# A helical minibinder against a beta-lactamase hydrolase domain-containing protein

The binder covers a helix near the end of the target chain, where alanines and a leucine sit among charged side chains, and reaches onto a neighbouring strand. The target is a beta-lactamase hydrolase domain-containing protein from Acetobacteraceae, possibly a single domain of it. Every structure here, and every gain, loss or tie, is a computational estimate rather than a measurement.

Target sequence: MTGIPEFSEHYHQDEIMRNFFEKLSSDISVSSQIVAADVGAVAGAGFRSILCLSPEETKERFPNSLQIEQASFCSGLGFADIAIPQSGPIATPKLEQIKSVLTKLPSPVLIYSGSDLRAARIWAEAMAL

Starting binder, 63 residues: SEARRRSLIRQIAQTYRNEDTFGSRLADRLEAGSRDYEALDDIIGILEALARRQEQLIAELLA

Predicted structure:
Amino acid sequence: MTGIPEFSEHYHQDEIMRNFFEKLSSDISVSSQIVAADVGAVAGAGFRSILCLSPEETKERFPNSLQIEQASFCSGLGFADIAIPQSGPIATPKLEQIKSVLTKLPSPVLIYSGSDLRAARIWAEAMAL
Amino acid sequence: SEARRRSLIRQIAQTYRNEDTFGSRLADRLEAGSRDYEALDDIIGILEALARRQEQLIAELLA
Repeated sequence: MTGIPEFSEHYHQDEIMRNFFEKLSSDISVSSQIVAADVGAVAGAGFRSILCLSPEETKERFPNSLQIEQASFCSGLGFADIAIPQSGPIATPKLEQIKSVLTKLPSPVLIYSGSDLRAARIWAEAMAL
Repeated sequence: SEARRRSLIRQIAQTYRNEDTFGSRLADRLEAGSRDYEALDDIIGILEALARRQEQLIAELLA
């Protein structure tokens, strides 16, 4: 689309310079870990929701996920946090849960995990259900 | 062997370079030769999922 295939290539979402995110569709982008301070810029870039995909192998959510949830609500964004395995494929019931949440969250959605590749894989698996 | 793994990665990457911008960026990350096994596993998982989705769409069109 643009002459520079950056993570925000189709729209000038240049305000999010600290967290490079990758657009996967008109409705979905992915990124690595964000912090609560990023949420205002995420909203300013036009996202309507944030989905956190956190590893289930720990009993703790990602660091700062509660603060990110609170910042999201303060910025008028939808927010959800779904536990996933740290690595490997995702079981079908979990993928169905993720698809369900994505239909309920206002679009566009930023999906983040420990890495953008992990988030992208889970999205791709959900779409291939 | 590592040489065969690199050759396979290149073949997979070339297959997806004719895809959308996402496929091209994914191919670039594959060819960068990441030694992060979790990253490589996720890239392979993405490619497998996309292939399954394409097969599903083709089957729906032919039905």

Each variant is built on the incumbent, the best design so far, and compared with it. Substitutions are always in the binder, and the residues they contact belong to the target.

## I46M/R52Y

On the binder's second helix, Ile46 packs against target Ala120 and Arg121, while Arg52 grazes Ala128. The pair of substitutions is predicted to destabilize binding. No reliable pose emerges. Flexible methionine may fill the space less well than isoleucine, but the tyrosine could equally be responsible.

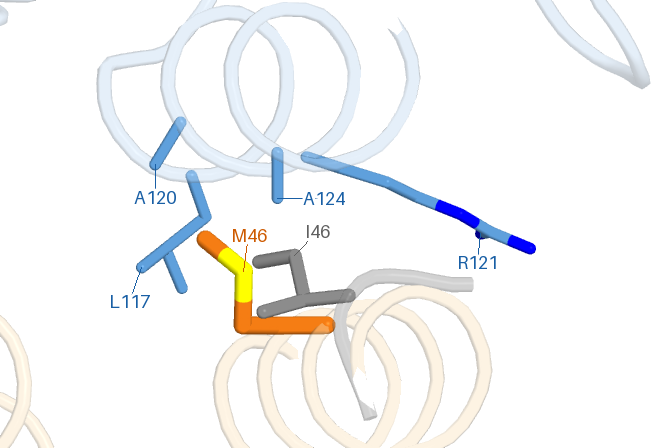
I46M near target Leu117, Ala120, Arg121 and Ala124, with the old side chain gray, the new one orange and target residues blue. Throughout, dashed lines are the polar contacts of just the one model drawn; only those that persist from model to model count as bonds in the text.

## E38Q/I46E

Binder Glu38 brushes the target loop at Gln86 and Ser87, and Ile46 lies against Ala120 and Arg121. Carrying E38Q/I46E, the binder forms a far weaker predicted interaction, with no dependable placement. The likelier culprit is Glu46, since burying a carboxylate in a nonpolar contact is costly, even near an arginine.

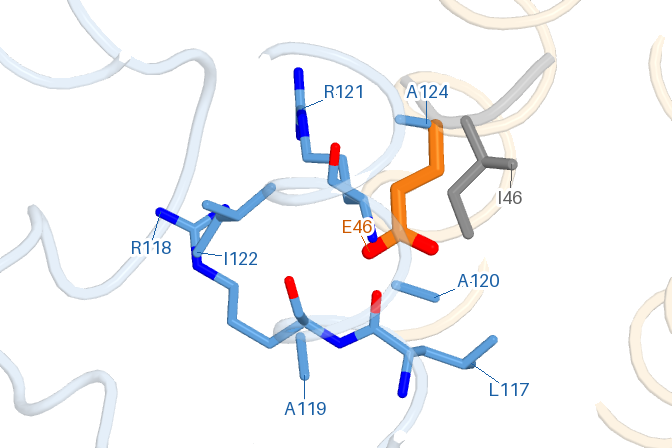
I46E overlaid on the earlier pose, near target Leu117, Ala120, Arg121 and Ala124.

## L50I/R52Y

Binder Leu50 rests on target Ala124, and Arg52 just reaches Ala128. For L50I/R52Y, predicted binding is lower, and the pose is uncertain. Isoleucine branches closer to the backbone and may fit less well, though R52Y, common to this loss and the first, is also suspect.

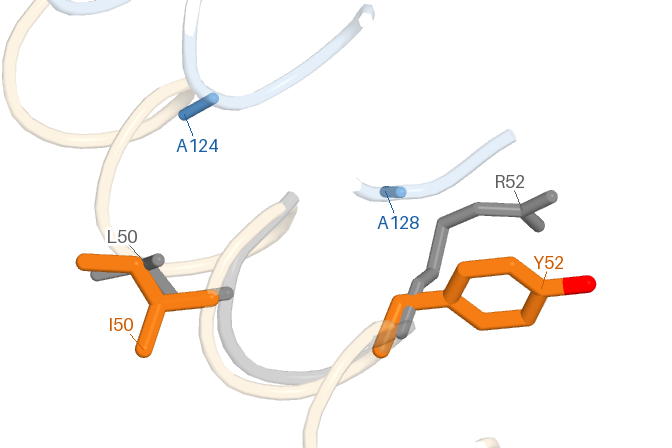
R52Y and L50I beside target Ala124 and Ala128.

## F22K/E38Q

Phe22, on the binder's first helix, packs against target Glu22, Leu24 and Ala120, while Glu38 skims Gln86 and Ser87. With F22K/E38Q, the binder is expected to grip the target less well. There is no trustworthy pose, but lysine probably cannot replace a ring that spans strand and helix.

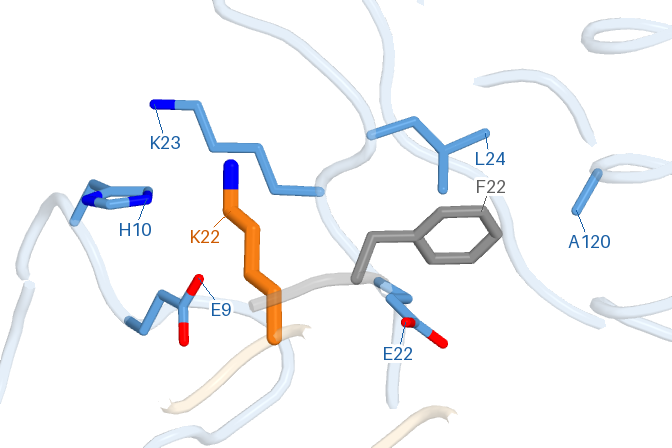
F22K overlaid on the earlier pose, near target Glu22, Leu24 and Ala120.

## L26E/A49G/L50A

Binder Leu26 lightly touches target Leu117, Ala49 sits on Ala124 and Glu125, and Leu50 meets Ala124. Modelled binding is greatly weakened, and no convincing complex forms. All three substitutions remove nonpolar surface, and glycine may also loosen the helix, so the blame could be shared.

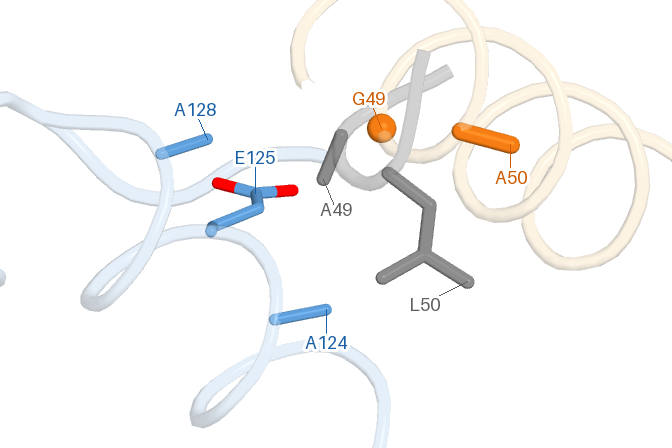
A49G and L50A overlaid on the earlier pose, near target Ala124, Glu125 and Ala128.

## I46M/A49I/R53Q

Binder Ile46, Ala49 and Arg53 follow the target helix, touching Ala120 and Arg121, Ala124 and Glu125, and Met127 and Ala128 respectively. After these substitutions, the binder is predicted to hold on more loosely. Its placement is unresolved. Isoleucine may crowd the spot that alanine fits, and Met46 again accompanies a loss.

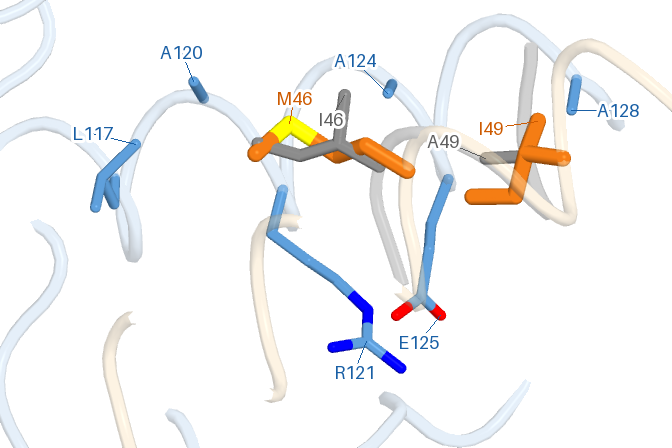
I46M and A49I along the target helix from Leu117 to Ala128.

## F22Y/I46W

Binder Phe22 contacts target Glu22, Leu24 and Ala120, and Ile46 meets Ala120 from the other helix, along with Arg121. The computed verdict is strongly stabilizing, and this variant becomes the incumbent.

Tyr22 packs on target Glu22, Leu117 and Ala120 and hydrogen-bonds to Asp116, while Trp46 extends its reach to Ala124. Binder Gln14 and Asn18 gain hydrogen bonds to the backbone of target Lys23, and Gln14 packs on Leu24. Two salt bridges disappear, from binder Arg25 to target Glu22 and from binder Arg29 to target Asp116. Broader packing and backbone bonds plausibly outweigh them, though neither substitution can be credited alone.

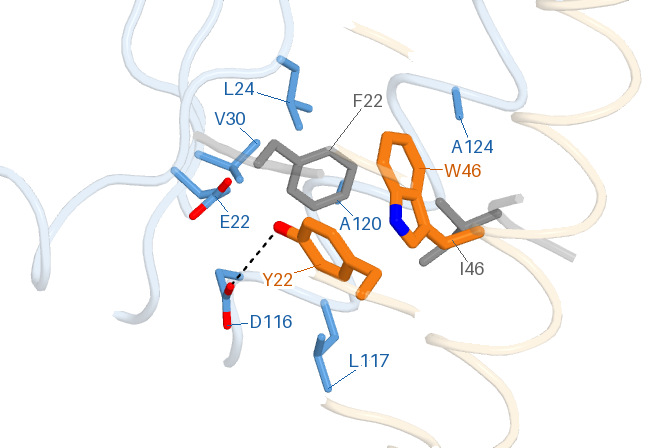
F22Y and I46W, with the old binder overlaid on the new pose, near target Glu22, Asp116, Leu117, Ala120 and Ala124.

## T21H/R29F/W46I

Binder Thr21 grazes target Glu22, Arg29 now only brushes Leu117, and Trp46 covers Ala120, Arg121 and Ala124. Carrying T21H/R29F/W46I, the binder forms a much stronger predicted interaction. The new incumbent keeps Tyr22, adds His21 and Phe29, and restores Ile46.

His21 packs on target Glu22 and Ile46 on Leu117, Ala120 and Arg121, but Phe29 remains marginal. The hydrogen bonds from binder Gln14 and Asn18 move to the backbone of target Leu24, and Gln14 gains Ser25. Better seating along the strand may explain the gain. Evidently tryptophan is not required at position 46.

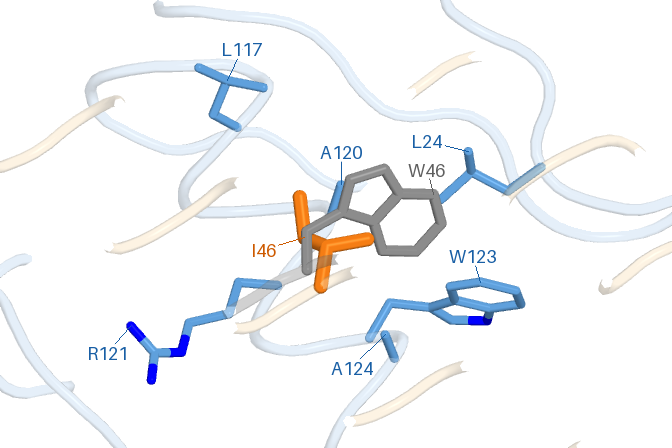
W46I near target Leu24, Leu117, Ala120, Arg121, Trp123 and Ala124.

## Y22F/G45Q

Binder Tyr22 now packs on target Leu24, Leu117 and Ala120, without its bond to Asp116, and Gly45 lies just within reach of Arg121. For Y22F/G45Q, predicted binding is steady, so the incumbent stays. Phe22 keeps the same partners, suggesting that the ring matters more than the hydroxyl. Gln45 packs on target Arg121, binder Asn18 on Trp123 and Phe29 on Leu117, without evident benefit.

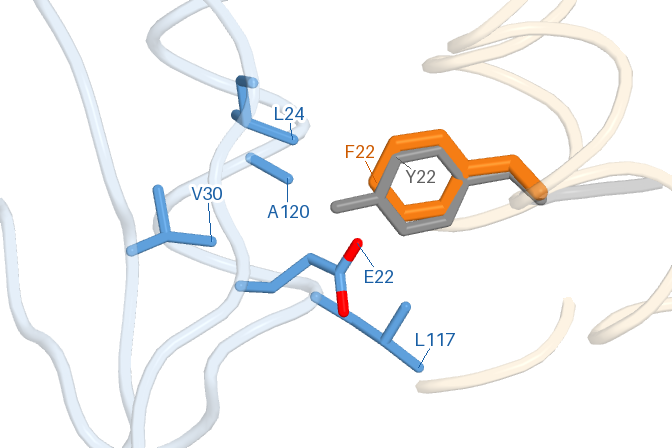
Y22F near target Glu22, Leu24, Val30, Leu117 and Ala120.

## F29L/D42K

Binder Phe29 skims target Leu117, while Asp42 packs against Leu117, Arg118 and Arg121 and forms salt bridges with both arginines. With F29L/D42K, the modelled grip is far worse. Lys42 still touches Leu117 and Arg118, but the bridges are gone and Leu29 makes no lasting contact. The pose shifts, separating binder Tyr22 from target Ala120, Glu38 from Ser87 and Arg52 from Ala128. A positive charge facing two arginines is the likely cause.

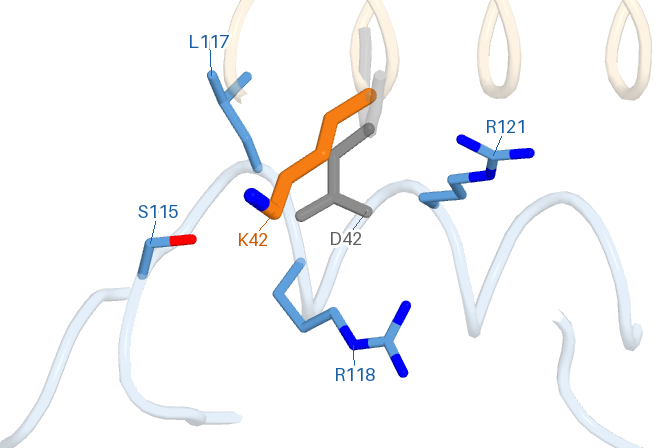
D42K near target Ser115, Leu117, Arg118 and Arg121.

## Q14M/Y22E/D41Y

Binder Gln14 bonds to the backbone of target Leu24 and packs on Leu24 and Ser25. Tyr22 covers Leu24, Leu117 and Ala120, and Asp41 pairs with Arg121. Predicted binding is severely weakened, with no credible pose. The variant gives up a hydrogen-bonding amide, an aromatic ring and a complementary charge, any of which could matter.

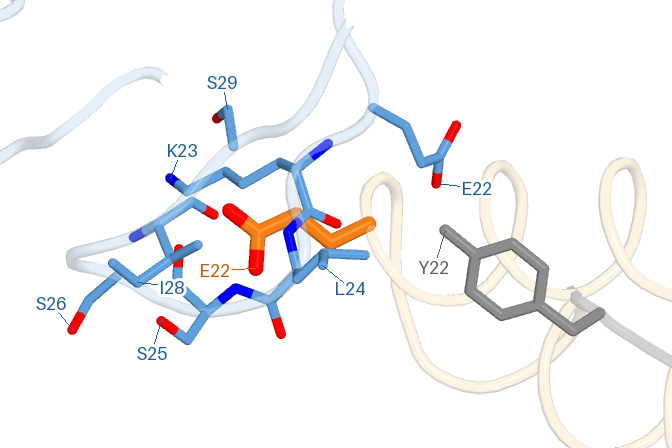
Y22E overlaid on the earlier pose, near target Glu22, Lys23, Leu24 and Ser25.

## N18F/D42Y/Q56K

Binder Asn18 and Gln56 bond to the target backbone at Leu24 and Ala128 respectively, and Asp42 bridges Arg118 and Arg121. After these substitutions, the binder is expected to hold on far more loosely. It finds no reliable position, perhaps because phenylalanine has no side-chain hydrogen-bond donor and tyrosine has no charge to offer the arginines.

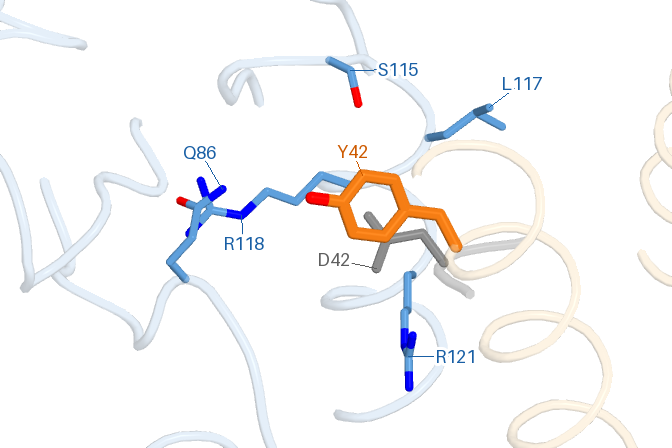
D42Y near target Gln86, Leu117, Arg118 and Arg121.

## N18Y/R53F

Binder Asn18 bonds to the backbone of target Leu24, while Arg53 bonds to that of Met127 and packs on Ala128. The pair is computed to destabilize binding. Tyr18 keeps a bond to Leu24 and packs on Leu24 and Trp123, and Phe53 packs on Met127 and Ala128 without a hydrogen bond. Binder Gln14 loses its hold on the strand, so the larger residue at 18 may be displacing its neighbour.

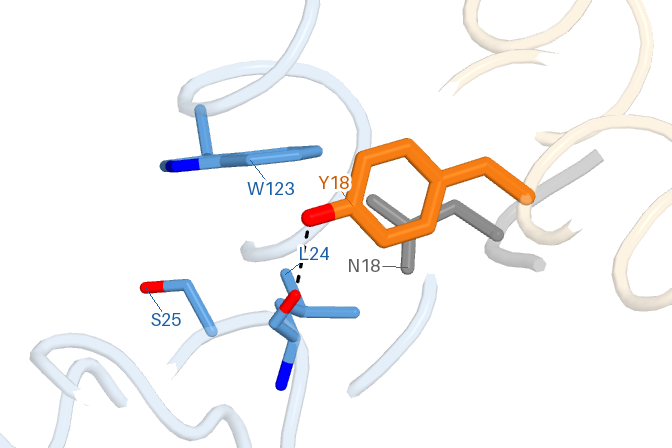
N18Y near target Leu24, Ser25 and Trp123.

## N18W/Y22W/Q56L

Binder Asn18 and Gln56 hold the target backbone at Leu24 and Ala128, and Tyr22 lies on Leu24, Leu117 and Ala120. Carrying these substitutions, the binder forms a much weaker modelled interaction. Trp18 keeps the Leu24 bond and reaches Trp123 and Met127, Trp22 trades Leu24 for target Glu22, and Leu56 only grazes Ala128 and Leu129. Binder Arg25 regains its bridge to target Glu22, but Gln14 again leaves the strand. The added bulk seems to cost more in hydrogen bonds than it returns in packing.

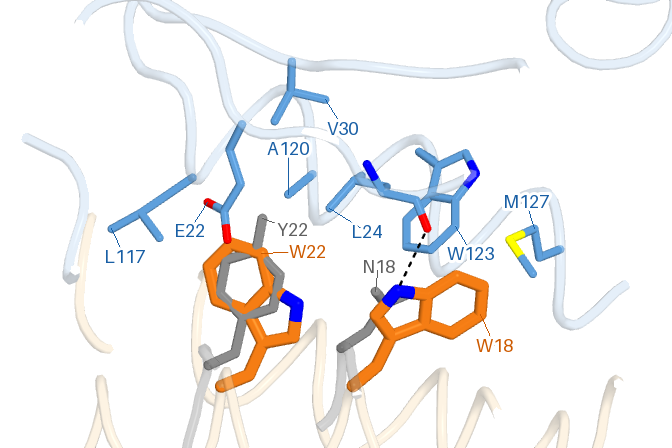
Y22W and N18W near target Glu22, Leu24, Leu117, Ala120, Trp123 and Met127.

## H21T/Y22F/E38G

Binder His21 packs on target Glu22, Tyr22 on Leu24, Leu117 and Ala120, and Glu38 on Ser87. For H21T/Y22F/E38G, computed binding is steady, and the incumbent is retained. Thr21 and Phe22 keep those contacts, Gly38 lets go of the loop, and binder Asn18 picks up target Trp123. Neither the histidine nor the loop contact appears essential.

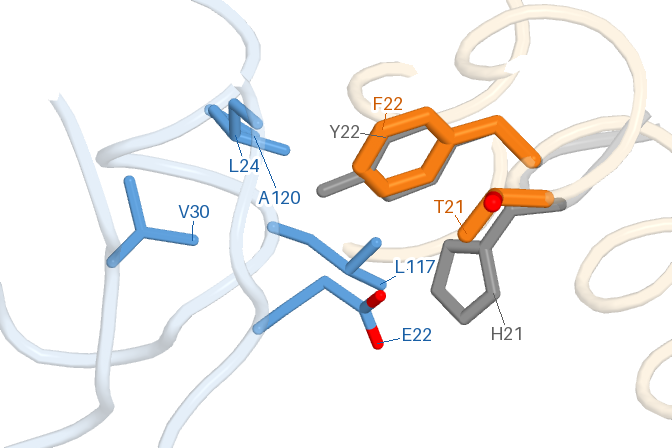
Y22F and H21T near target Glu22, Leu24, Leu117 and Ala120.

## Q14K/D42Q/R52L

Binder Gln14 holds target Leu24 and Ser25, Asp42 pairs with Arg118 and Arg121, and Arg52 rests on Ala128. With these substitutions, the predicted grip is much worse. Lys14 merely brushes Ser25, Gln42 offers a hydrogen bond to Arg121 in place of the salt bridges, and Leu52 stays on Ala128. Binder Glu38 loses target Ser87, and Arg53 loses its bond to Met127. A neutral amide probably cannot replace the charge at 42, although the lost strand contact may also contribute.

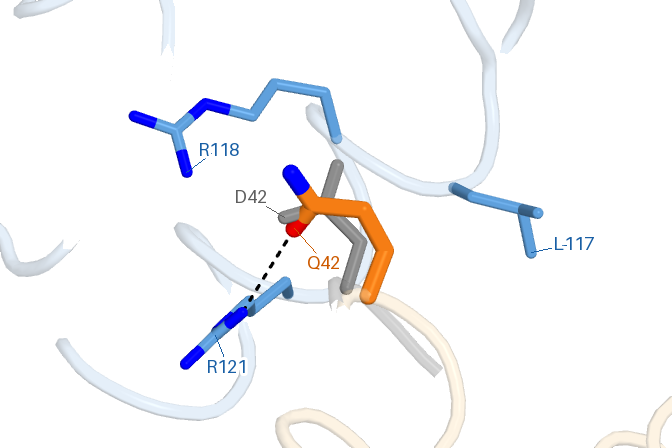
D42Q near target Leu117, Arg118 and Arg121.

## Y22F/A39E/I43L

All three binder positions meet target Leu117: Ala39 lightly, Ile43 squarely, and Tyr22 along with Leu24 and Ala120. Predicted binding is essentially unchanged, and the incumbent stands. Phe22 and Leu43 preserve the packing, Glu39 adds contact with Leu117, and binder Asn18 touches target Trp123. Conservative nonpolar exchanges seem to be tolerated here.

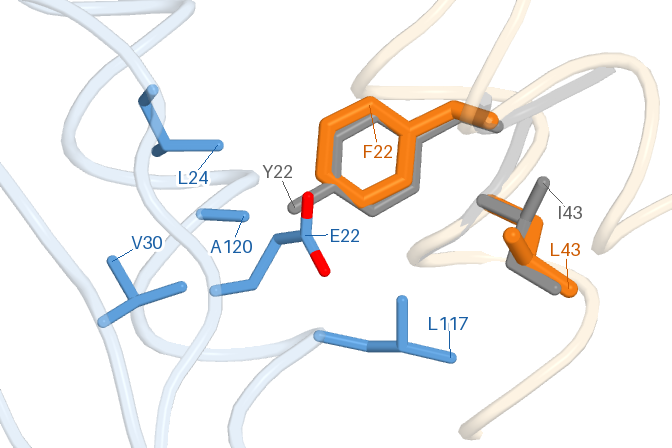
Y22F and I43L near target Leu24, Leu117 and Ala120.

## F29I/E38S

Binder Phe29 glances off target Leu117, and Glu38 packs on Ser87. After F29I/E38S, the binder is expected to hold on about as tightly as the incumbent, which remains in place. Neither new side chain keeps a consistent target contact, suggesting that both positions are peripheral.

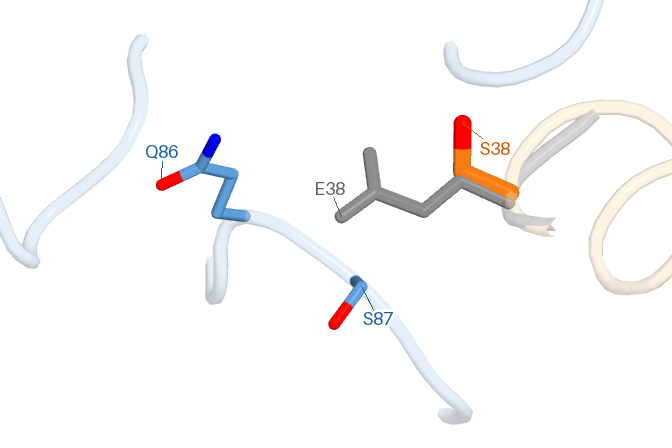
E38S beside target Gln86 and Ser87.

## Y22G/A39I

Binder Tyr22 spans target Leu24, Leu117 and Ala120, while Ala39 just reaches Leu117. The predicted effect is strongly destabilizing, and no dependable pose remains. Glycine removes the ring and favors helix poorly. It is the likelier cause, since position 39 has already tolerated the larger glutamate.

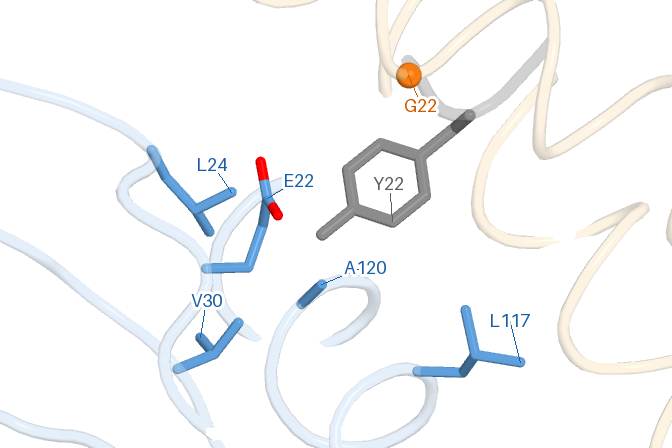
Y22G overlaid on the earlier pose, near target Glu22, Leu24, Leu117 and Ala120.

## The resulting design

The best design carries T21H/F22Y/R29F relative to the start. It is predicted to bind far better, with a confidently modelled interface. Each of those positions can be changed again in some variant without a predicted loss, so the contacts do not fully explain the gain.

Final binder: SEARRRSLIRQIAQTYRNEDHYGSRLADFLEAGSRDYEALDDIIGILEALARRQEQLIAELLA

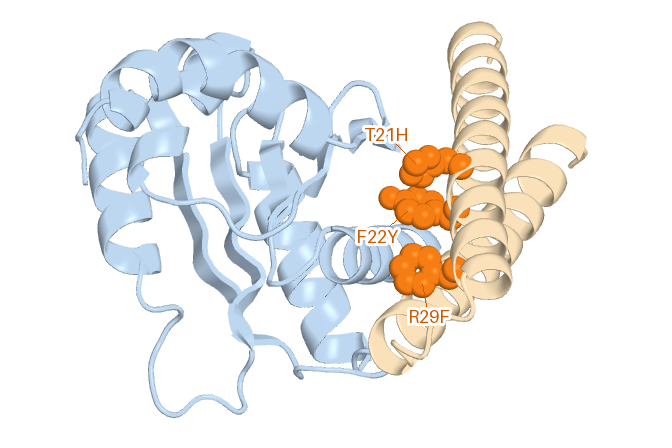
The whole final complex, with the target pale blue, the binder pale orange and side chains that differ from the start as orange spheres.

## What this target wants from a binder

Because every variant combines substitutions, these preferences are inferences. The predictions favor a nonpolar centre over target Leu24, Leu117 and Ala120, with tyrosine or phenylalanine at binder position 22, isoleucine or leucine at 43, and isoleucine at 46, where tryptophan is also accommodated. Beside it they favor aspartate at 42, facing target Arg118 and Arg121, with binder Asp41 also pairing with Arg121.

At the edges, the favored design uses polar side chains to hold the target backbone: Gln14 and Asn18 at Leu24, Arg53 at Met127 and Gln56 at Ala128. Binder Ala49 and Leu50 are best left alone, while positions 21, 29, 38, 39 and 45 allow some freedom.

The predictions argue against charge or glycine at binder position 22, glutamate or methionine at 46, loss of the negative charge at 42, and large aromatic residues at 18, which can add packing yet accompany weaker modelled binding.